Target, a TonB family protein from Ponticaulis sp. (possibly one domain of it): MRFERATGVPVRAPIVEYPHRALTRGIEGDCEVSFSIDAAGRPFGVSASCTDEIFARSSARAVEQTLFAAPVRNGVPVGQGNLVYPIQYRLED

Starting nanobody: EVQLVESGGGLVQPGGSLRLSCAASGRTSGILLYGWFRQAPGKGRELVASIEADYPVTYYPDSVEGRFTISRDNAKRMVYLQMNSLRAEDTAVYYCAAFVALGATHIKTYWGQGTQVTVSS

The predicted pose of the binder on its target:
């Protein structure tokens, strides 16, 4: 059974910083940041899974500092679990 | 596009000093970080110094810390590497690099042609 994690929808673009040590070492990667949001759209339970650990802190911090759109049920904002946010780190030469 | 041109390399005795310069031209907006790298024969290219484009934040590996100093003059679009207490193992081609944001997590690196530094008694 395939699942069913929804991509979080940020209210504004997350601020993501390419780690400078990854830049100077020529390291690229991919991260999947897992999290939940409360009714105000504030993330919690944030965990990054990355192809290289050098990206984990930057990716988690980007999600932690972002507001996400909270779903509305019967006119009332509610929290949402099982969210992901993908971040790709790419270099071009 | 960014163009980088290094100068200041040469032959120097152990214990001597050199100052390398890197002139940046073209579209220098969006540069996040400048770096100096070196490549000795038969070895990979390695970082020896970096400086953020907009803040006075620098980094040096242990092999050169205390001996090398990176600096920049944004008004003149220049990046410098002051190399003191040079050793034979510092012999390499030195390259200037600029890291430019194309997107939040998509970075393009521009390289100069390199300048030779030879430390020999």
């Amino acid at each position: 059974m395939r699942f069913e994690r929804a991509t979080g929808v940020p209210v504004r673009a997350p601020i993501v910083e390419y780690p400078h040590r990854a830049l100077t070492r020529g390291i690229e990667g991919d991260c999947e940041v897992s999290f939940s949001i409360d009714a105000a759209g504030r993330p919690f339970g944030v965990s990054a899974s990355c192809t290289d650990e050098i990206f984990a802190r930057s990716s988690a911090r980007a999600v932690e500092q972002t507001l996400f759109a909270a779903p509305v049920r019967n006119g009332v904002p509610v929290g949402q679990g099982n969210l992901v946010y993908p971040i790709q780190y790419r270099l071009e030469d | 596009e960014v163009q980088l041109v290094e100068s200041g390399g040469g032959l120097v005795q152990p214990g001597g000093s050199l100052r390398l310069s890197c002139a940046a031209s073209g579209r220098t907006s969006g540069i996040l970080l400048y770096g100096w790298f070196r490549q000795a024969p038969g070895k990979g290219r390695e970082l020896v110094a970096s400086i953020e484009a907009d803040y006075p934040v620098t980094y040096y590996p242990d092999s050169v810390e205390g001996r090398f100093t990176i600096s920049r003059d944004n008004a003149k679009r220049m990046v410098y590497l002051q190399m003191n207490s040079l050793r034979a193992e510092d012999t390499a081609v030195y390259y200037c690099a600029a890291f430019v944001a194309l997107g939040a997590t998509h970075i393009k690196t521009y390289w100069g042609q390199g300048t030779q530094v030879t430390v020999s008694s």

The site has two parts, a helix bearing target H20, R21, L23 and T24, and a strand running from target I87 to E92, with V16, Y18 and D93 in nearby loops. The nanobody's CDR3 lies along the strand, where T105, I107 and T109 pair backbone to backbone with target R90 and E92. Binder L33, F37, L47, E52 and F99 face the helix. Numbering is sequential along each chain and follows no antibody scheme.

All structures and outcomes here are computed, with the effect of each substitution inferred from how a model rates the predicted interface. Each round modifies the template, the best design so far, and is compared with it.

Round 1 makes E52D/H106R, and the pair is predicted to bind far worse. In the template, binder E52 lies against target H20 and hydrogen-bonds to it, while binder H106 rests on target R90 and hydrogen-bonds to E92. The variant has no reliable placement, so its contacts cannot be read. Aspartate's shorter reach could matter, but this round cannot separate the substitutions. Neither is kept.

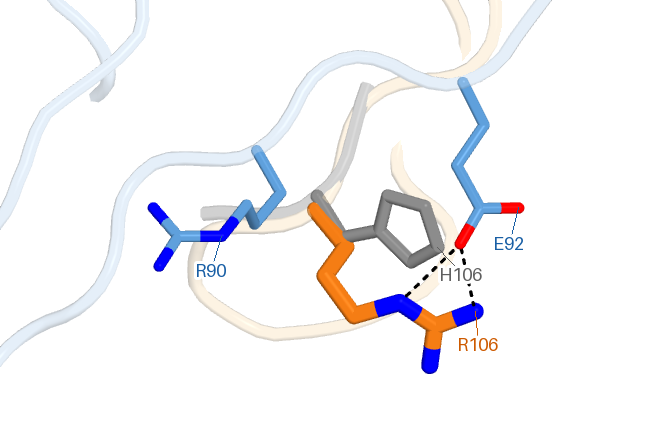
H106R beside target R90 and E92, with the old side chain in gray, the new one in orange and target residues in blue. Throughout, dashed lines are the polar contacts of just the one model drawn; the text counts only contacts that most of the models share.

Round 2 takes H106R alone, and the modelled interaction gets weaker. Arginine forms a salt bridge with target E92 but gives up histidine's contact with target R90. Binder K108 loses its own salt bridge to E92, and binder L102 comes against that glutamate. This exchange does not clearly explain the drop. The penalty is milder than in round 1, which suggests that E52D contributed there. The template stands.

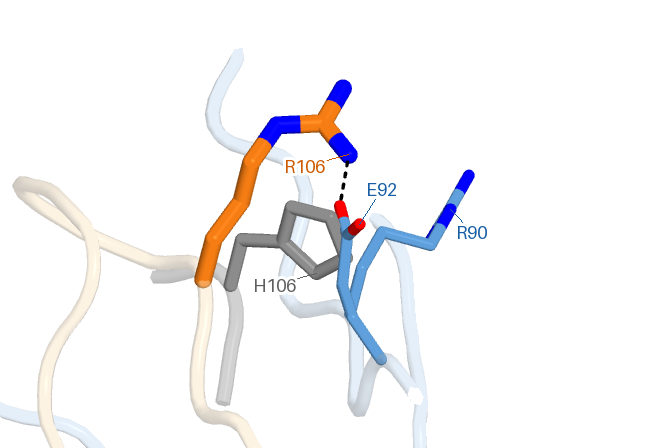
H106R with target R90 and E92.

In round 3, A104D/I107V is predicted to bind better. Valine, a carbon smaller than isoleucine, keeps the hydrophobic contacts with target Y18, L23 and L91 and the backbone pairing with R90 and E92. Binder residue 104 grazed target V16 and Y18 as alanine and grazes only V16 as aspartate. Around target E92, binder L102 gains contact while H106, K108 and T109 lose their polar bonds. The contacts leave the gain unexplained, and neither substitution can be credited alone. Both enter the template.

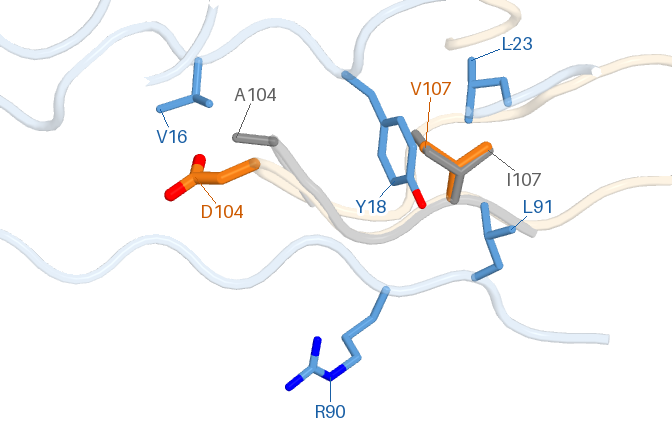
A104D/I107V with target V16, Y18, L23, R90 and L91.

Round 4 tries V107E, which is predicted to be strongly deleterious. The model finds no dependable arrangement for the complex. The template's valine sits among target Y18, L23 and L91, and a carboxylate there would probably lose its surrounding water with little in return. V107 stays.

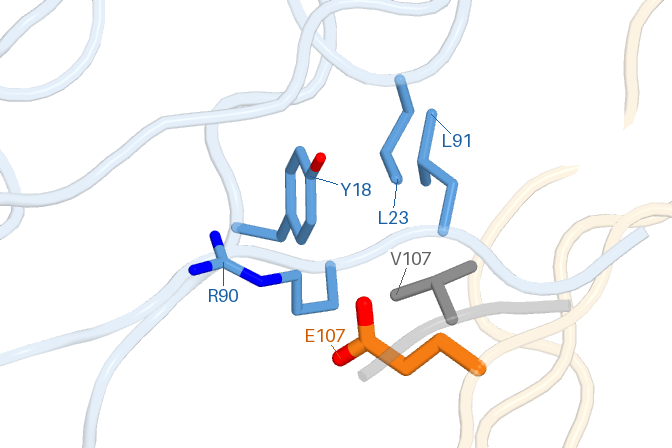
V107E laid onto the template's pose, with target Y18, L23, R90 and L91.

With Y59W in round 5, predicted binding is reduced. This CDR2 residue lies against target R21 as either tyrosine or tryptophan, and the larger ring finds no new partner. The contacts give no evident cause for the decline, and tyrosine is retained.

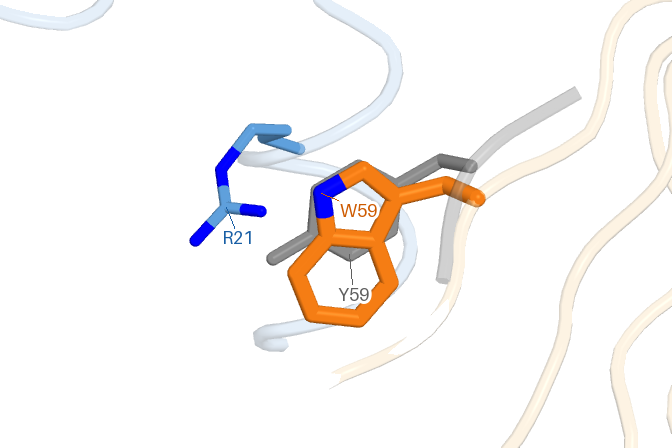
Y59W with target R21.

Round 6 introduces F99K, and by the model this variant is less likely to bind. Phenylalanine covers target L23 and T24, whereas lysine reaches only L23. The neighbours rearrange as well: binder L33 moves from target H20 to L23, L32 joins it, Y59 shifts from target R21 to T24, and F37 leaves T24. A flexible, charged chain seems a poor replacement for a ring on this largely nonpolar patch. The substitution is dropped.

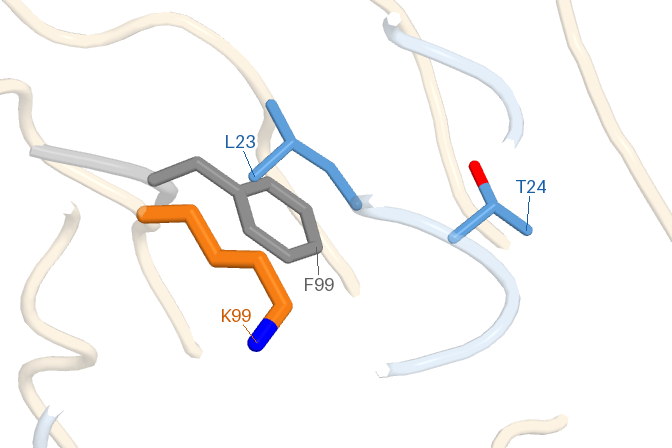
F99K with target L23 and T24.

Round 7 tests V107Q, and the modelled interaction gets much weaker. As with glutamate, the binder cannot be placed with confidence. Glutamine is uncharged, so charge alone cannot account for both results. The cluster of target Y18, L23 and L91 appears to need a nonpolar partner, and the β-branching of valine or isoleucine may also favor the strand conformation. Valine remains.

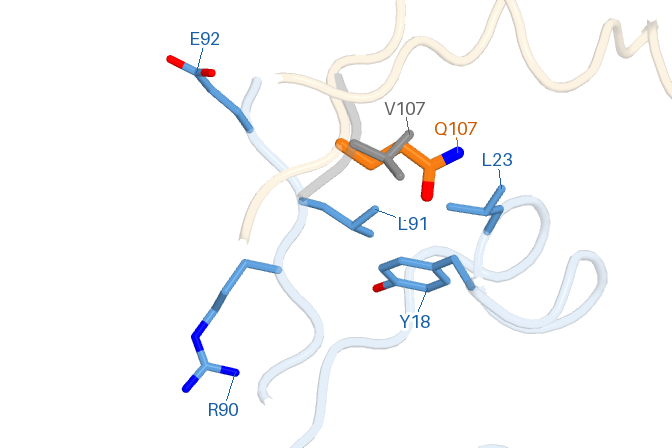
V107Q laid onto the template's pose, with target Y18, L23, R90, L91 and E92.

L102M, in round 8, is predicted to be neutral. Leucine leans on target E92, while methionine has no persistent target contact. Meanwhile binder K108 recovers its salt bridge to E92 and T109 its backbone hydrogen bond. These changes may offset one another, or the leucine contact may simply matter little. The template keeps L102.

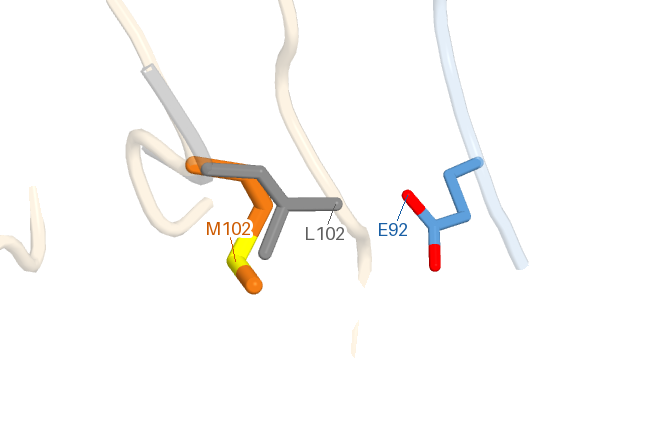
L102M with target E92.

Round 9 makes F99W, and predicted binding is improved. Tryptophan covers target L23 and T24 as phenylalanine did and adds a hydrogen bond to the L23 backbone, something its ring NH allows. Binder D104 also settles against target V16, and T109 regains its backbone bond with target E92. The benefit in this template could come from the new hydrogen bond or from these accompanying adjustments. W99 is carried forward.

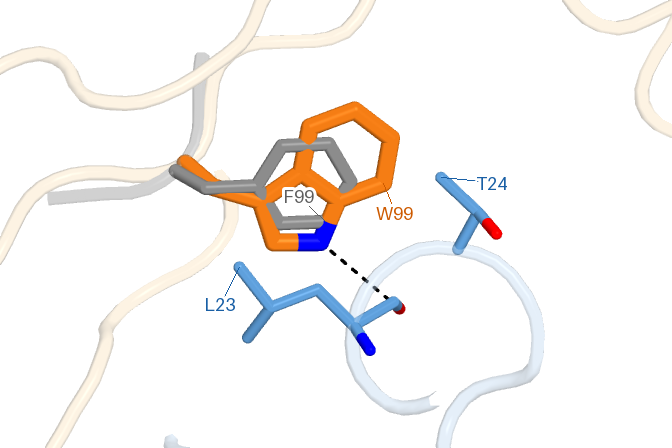
F99W with target L23 and T24.

Round 10 brings D104Y, with predicted binding essentially unchanged. In the current template, aspartate touches target V16 and hydrogen-bonds to its backbone. Tyrosine gives up that bond and spreads over target P14, I15 and V16. This edge of the site seems to accept a small polar anchor or a broad ring about equally. D104 stays.

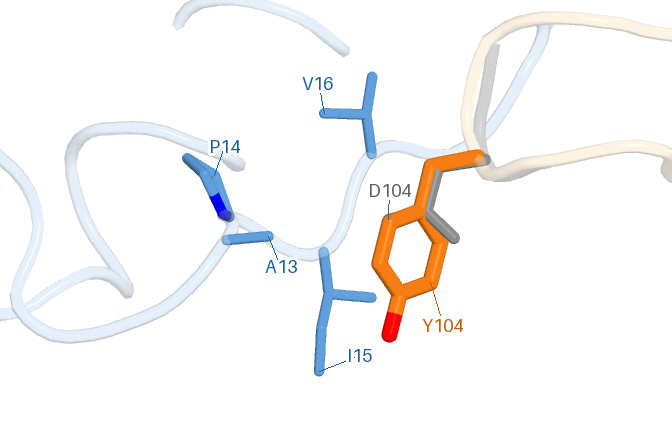
D104Y with target A13, P14, I15 and V16.

Round 11 applies H106R to the current template, where it is predicted to bind about as well. Contact with target R90 is again exchanged for a salt bridge to E92. Binder K108 gains a hydrogen bond to the target D93 backbone, and T109 loses its pairing with E92. Histidine had no bond to E92 to surrender this time, which may be why the penalty of round 2 is absent. It is not adopted.

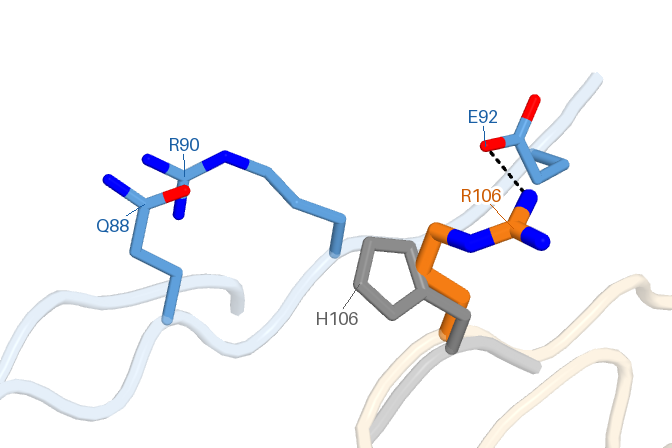
H106R with target Q88, R90 and E92.

In round 12, S50W makes the design much less likely to bind, by the model. The small CDR2 serine only brushes target T24. Tryptophan presses against both H20 and T24, and binder Y59 loses target R21. The bulky, rigid ring probably crowds the helix, so its added contact need not mean a better fit. Serine is retained.

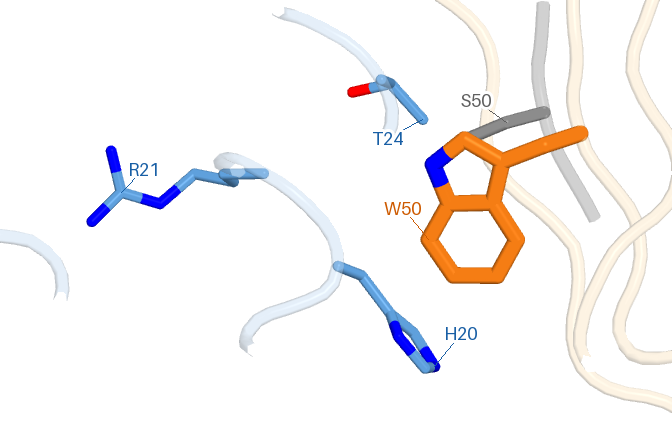
S50W with target H20, R21 and T24.

Round 13 tries E52N, and predicted binding is sharply reduced. Glutamate lies against target H20 and hydrogen-bonds to it, but the shorter, neutral asparagine hardly reaches it. Binder D104 also slips away from target V16. Together with the hint from E52D, this suggests that glutamate's length matters, possibly along with its charge. E52 stays.

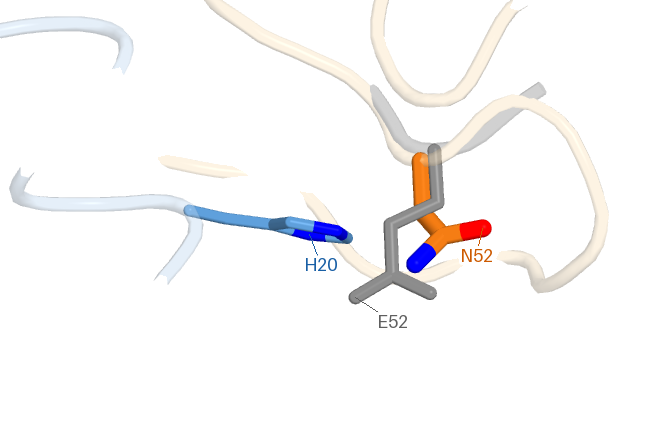
E52N with target H20.

K108F follows in round 14 and is predicted to bind far worse. The template's lysine rests against target E92, and the variant has no trustworthy pose to compare with it. A plausible reading is that the acidic end of the strand, target E92 and D93, suits a flexible cation much better than a hydrophobic ring. The template keeps K108.

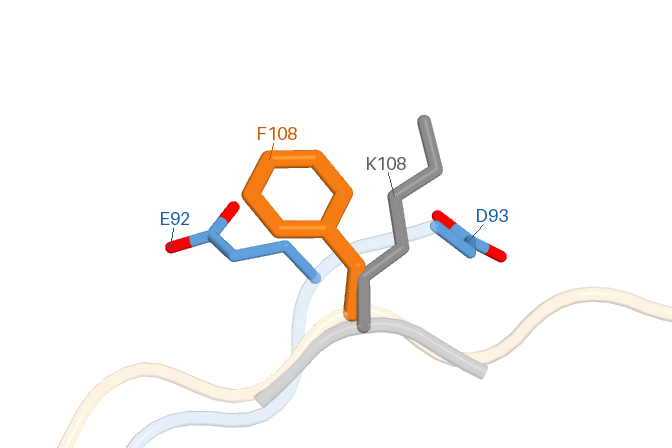
K108F with target E92 and D93.

With T109R in round 15, the modelled interaction gets stronger. Threonine offered only a backbone hydrogen bond to target E92. Arginine preserves it, lies against target L91 and forms a salt bridge with D93, while binder L33 gains contact with target L23. Arginine's long stem and charged tip seem well matched to a leucine with an acid close by. R109 joins the template.

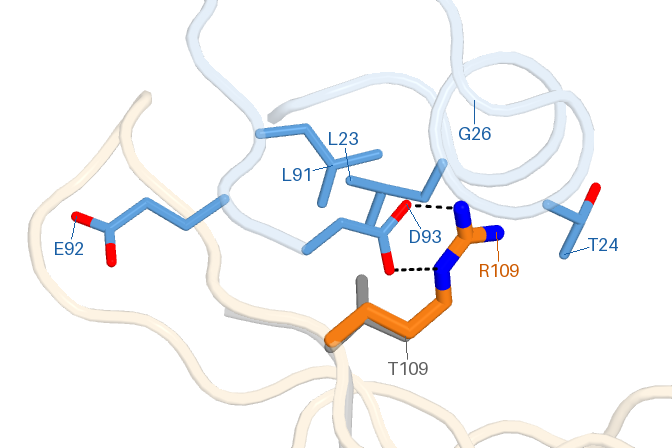
T109R with target L23, T24, G26, L91, E92 and D93.

Round 16 makes L32I, which leaves predicted binding about where it was. Both isomers merely skim target L23 from CDR1, so moving the branch point alters little at the interface. L32 is retained.

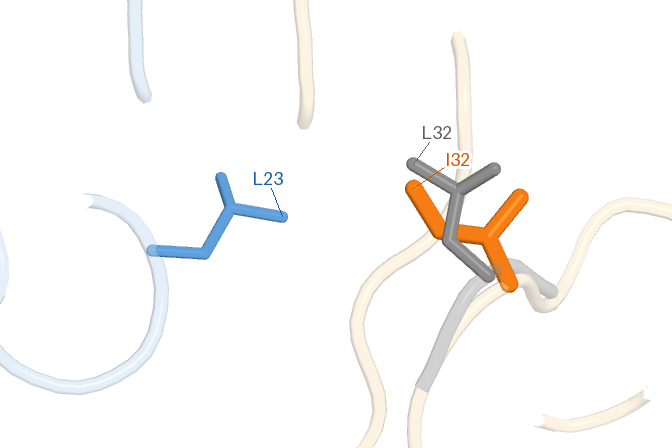
L32I with target L23.

Round 17 tests the reversion W99F, and it is predicted to be neutral. Phenylalanine keeps target L23 and picks up L91, but loses T24 and the hydrogen bond to the L23 backbone. Binder F37 comes onto T24, and L33 leaves L23. With R109 present, tryptophan's hydrogen bond appears dispensable, and aromatic coverage of L23 looks like the more lasting requirement. The template keeps W99.

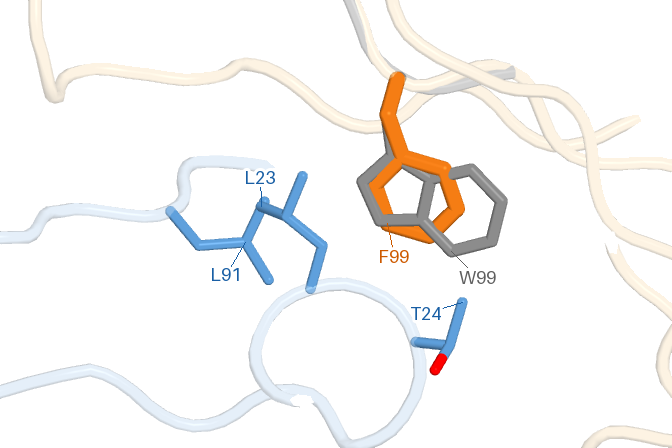
W99F with target L23, T24 and L91.

Round 18 puts H106R into the template carrying R109, and the modelled interaction is neither stronger nor weaker. Arginine once more trades target R90 for a salt bridge with E92, and binder K108 loses the bridge it makes in this template. The acid has changed partners with no apparent net gain. H106 stays.

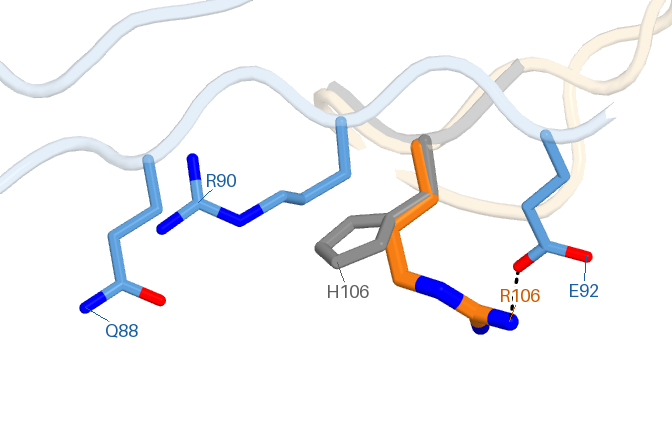
H106R with target Q88, R90 and E92.

Round 19 combines L32F/S50I, and the pair is predicted to bind about as well as the template. F32 makes fuller contact with target L23 than leucine did, and I50 reaches target H20 and T24. Binder F37 gains T24, and R109 adds hydrogen bonds to the target backbone at L23 and T24. Against this, binder L33 leaves L23, Y59 leaves R21, and E52 loses its hydrogen bond to H20. Isoleucine seems easier to accommodate at 50 than tryptophan, though L32F could be masking a cost. Neither substitution is kept.

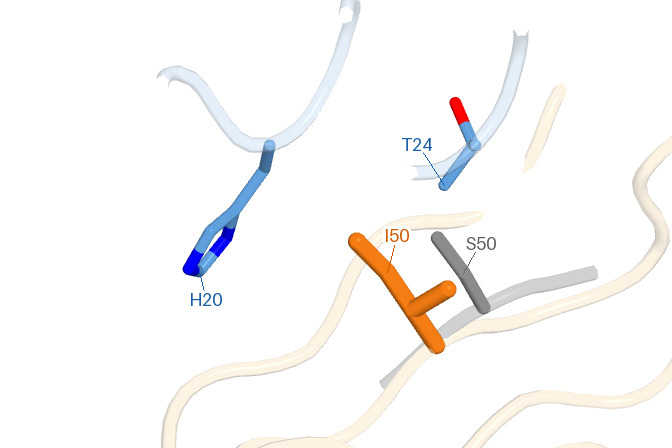
S50I with target H20 and T24.

The best design overall is the round 15 template, F99W/A104D/I107V/T109R relative to the start. It is predicted to bind far better than the starting nanobody, and its interface is modelled with confidence.

Final sequence: EVQLVESGGGLVQPGGSLRLSCAASGRTSGILLYGWFRQAPGKGRELVASIEADYPVTYYPDSVEGRFTISRDNAKRMVYLQMNSLRAEDTAVYYCAAWVALGDTHVKRYWGQGTQVTVSS

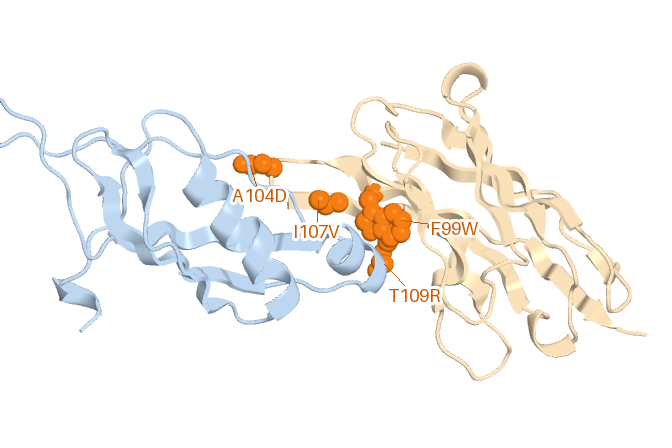
The final complex, with the target in pale blue, the binder in pale orange and the side chains that differ from the start as orange spheres.

The predictions favor a binder whose CDR3 pairs with the target strand at R90 and E92, through the backbone of positions 105, 107 and 109. Position 107 wants a branched nonpolar side chain, valine or isoleucine, against target Y18, L23 and L91. Position 99 wants an aromatic ring over target L23. At the acidic end, the model favors lysine at 108 beside target E92 and arginine at 109 reaching D93, while a further arginine at 106 brings no benefit.

Along the target helix, the predictions favor glutamate at binder 52 facing H20, tyrosine at 59 against R21, and a side chain of modest size at 50, with binder L33 and L47 supplying nonpolar contact. Positions 32, 102 and 104 look tolerant of the replacements tried. The changes to avoid are a long polar or charged residue at 107, lysine at 99, phenylalanine at 108, a shorter side chain at 52, and tryptophan at 50 or 59. Extra contacts alone do not ensure better predicted binding at this site.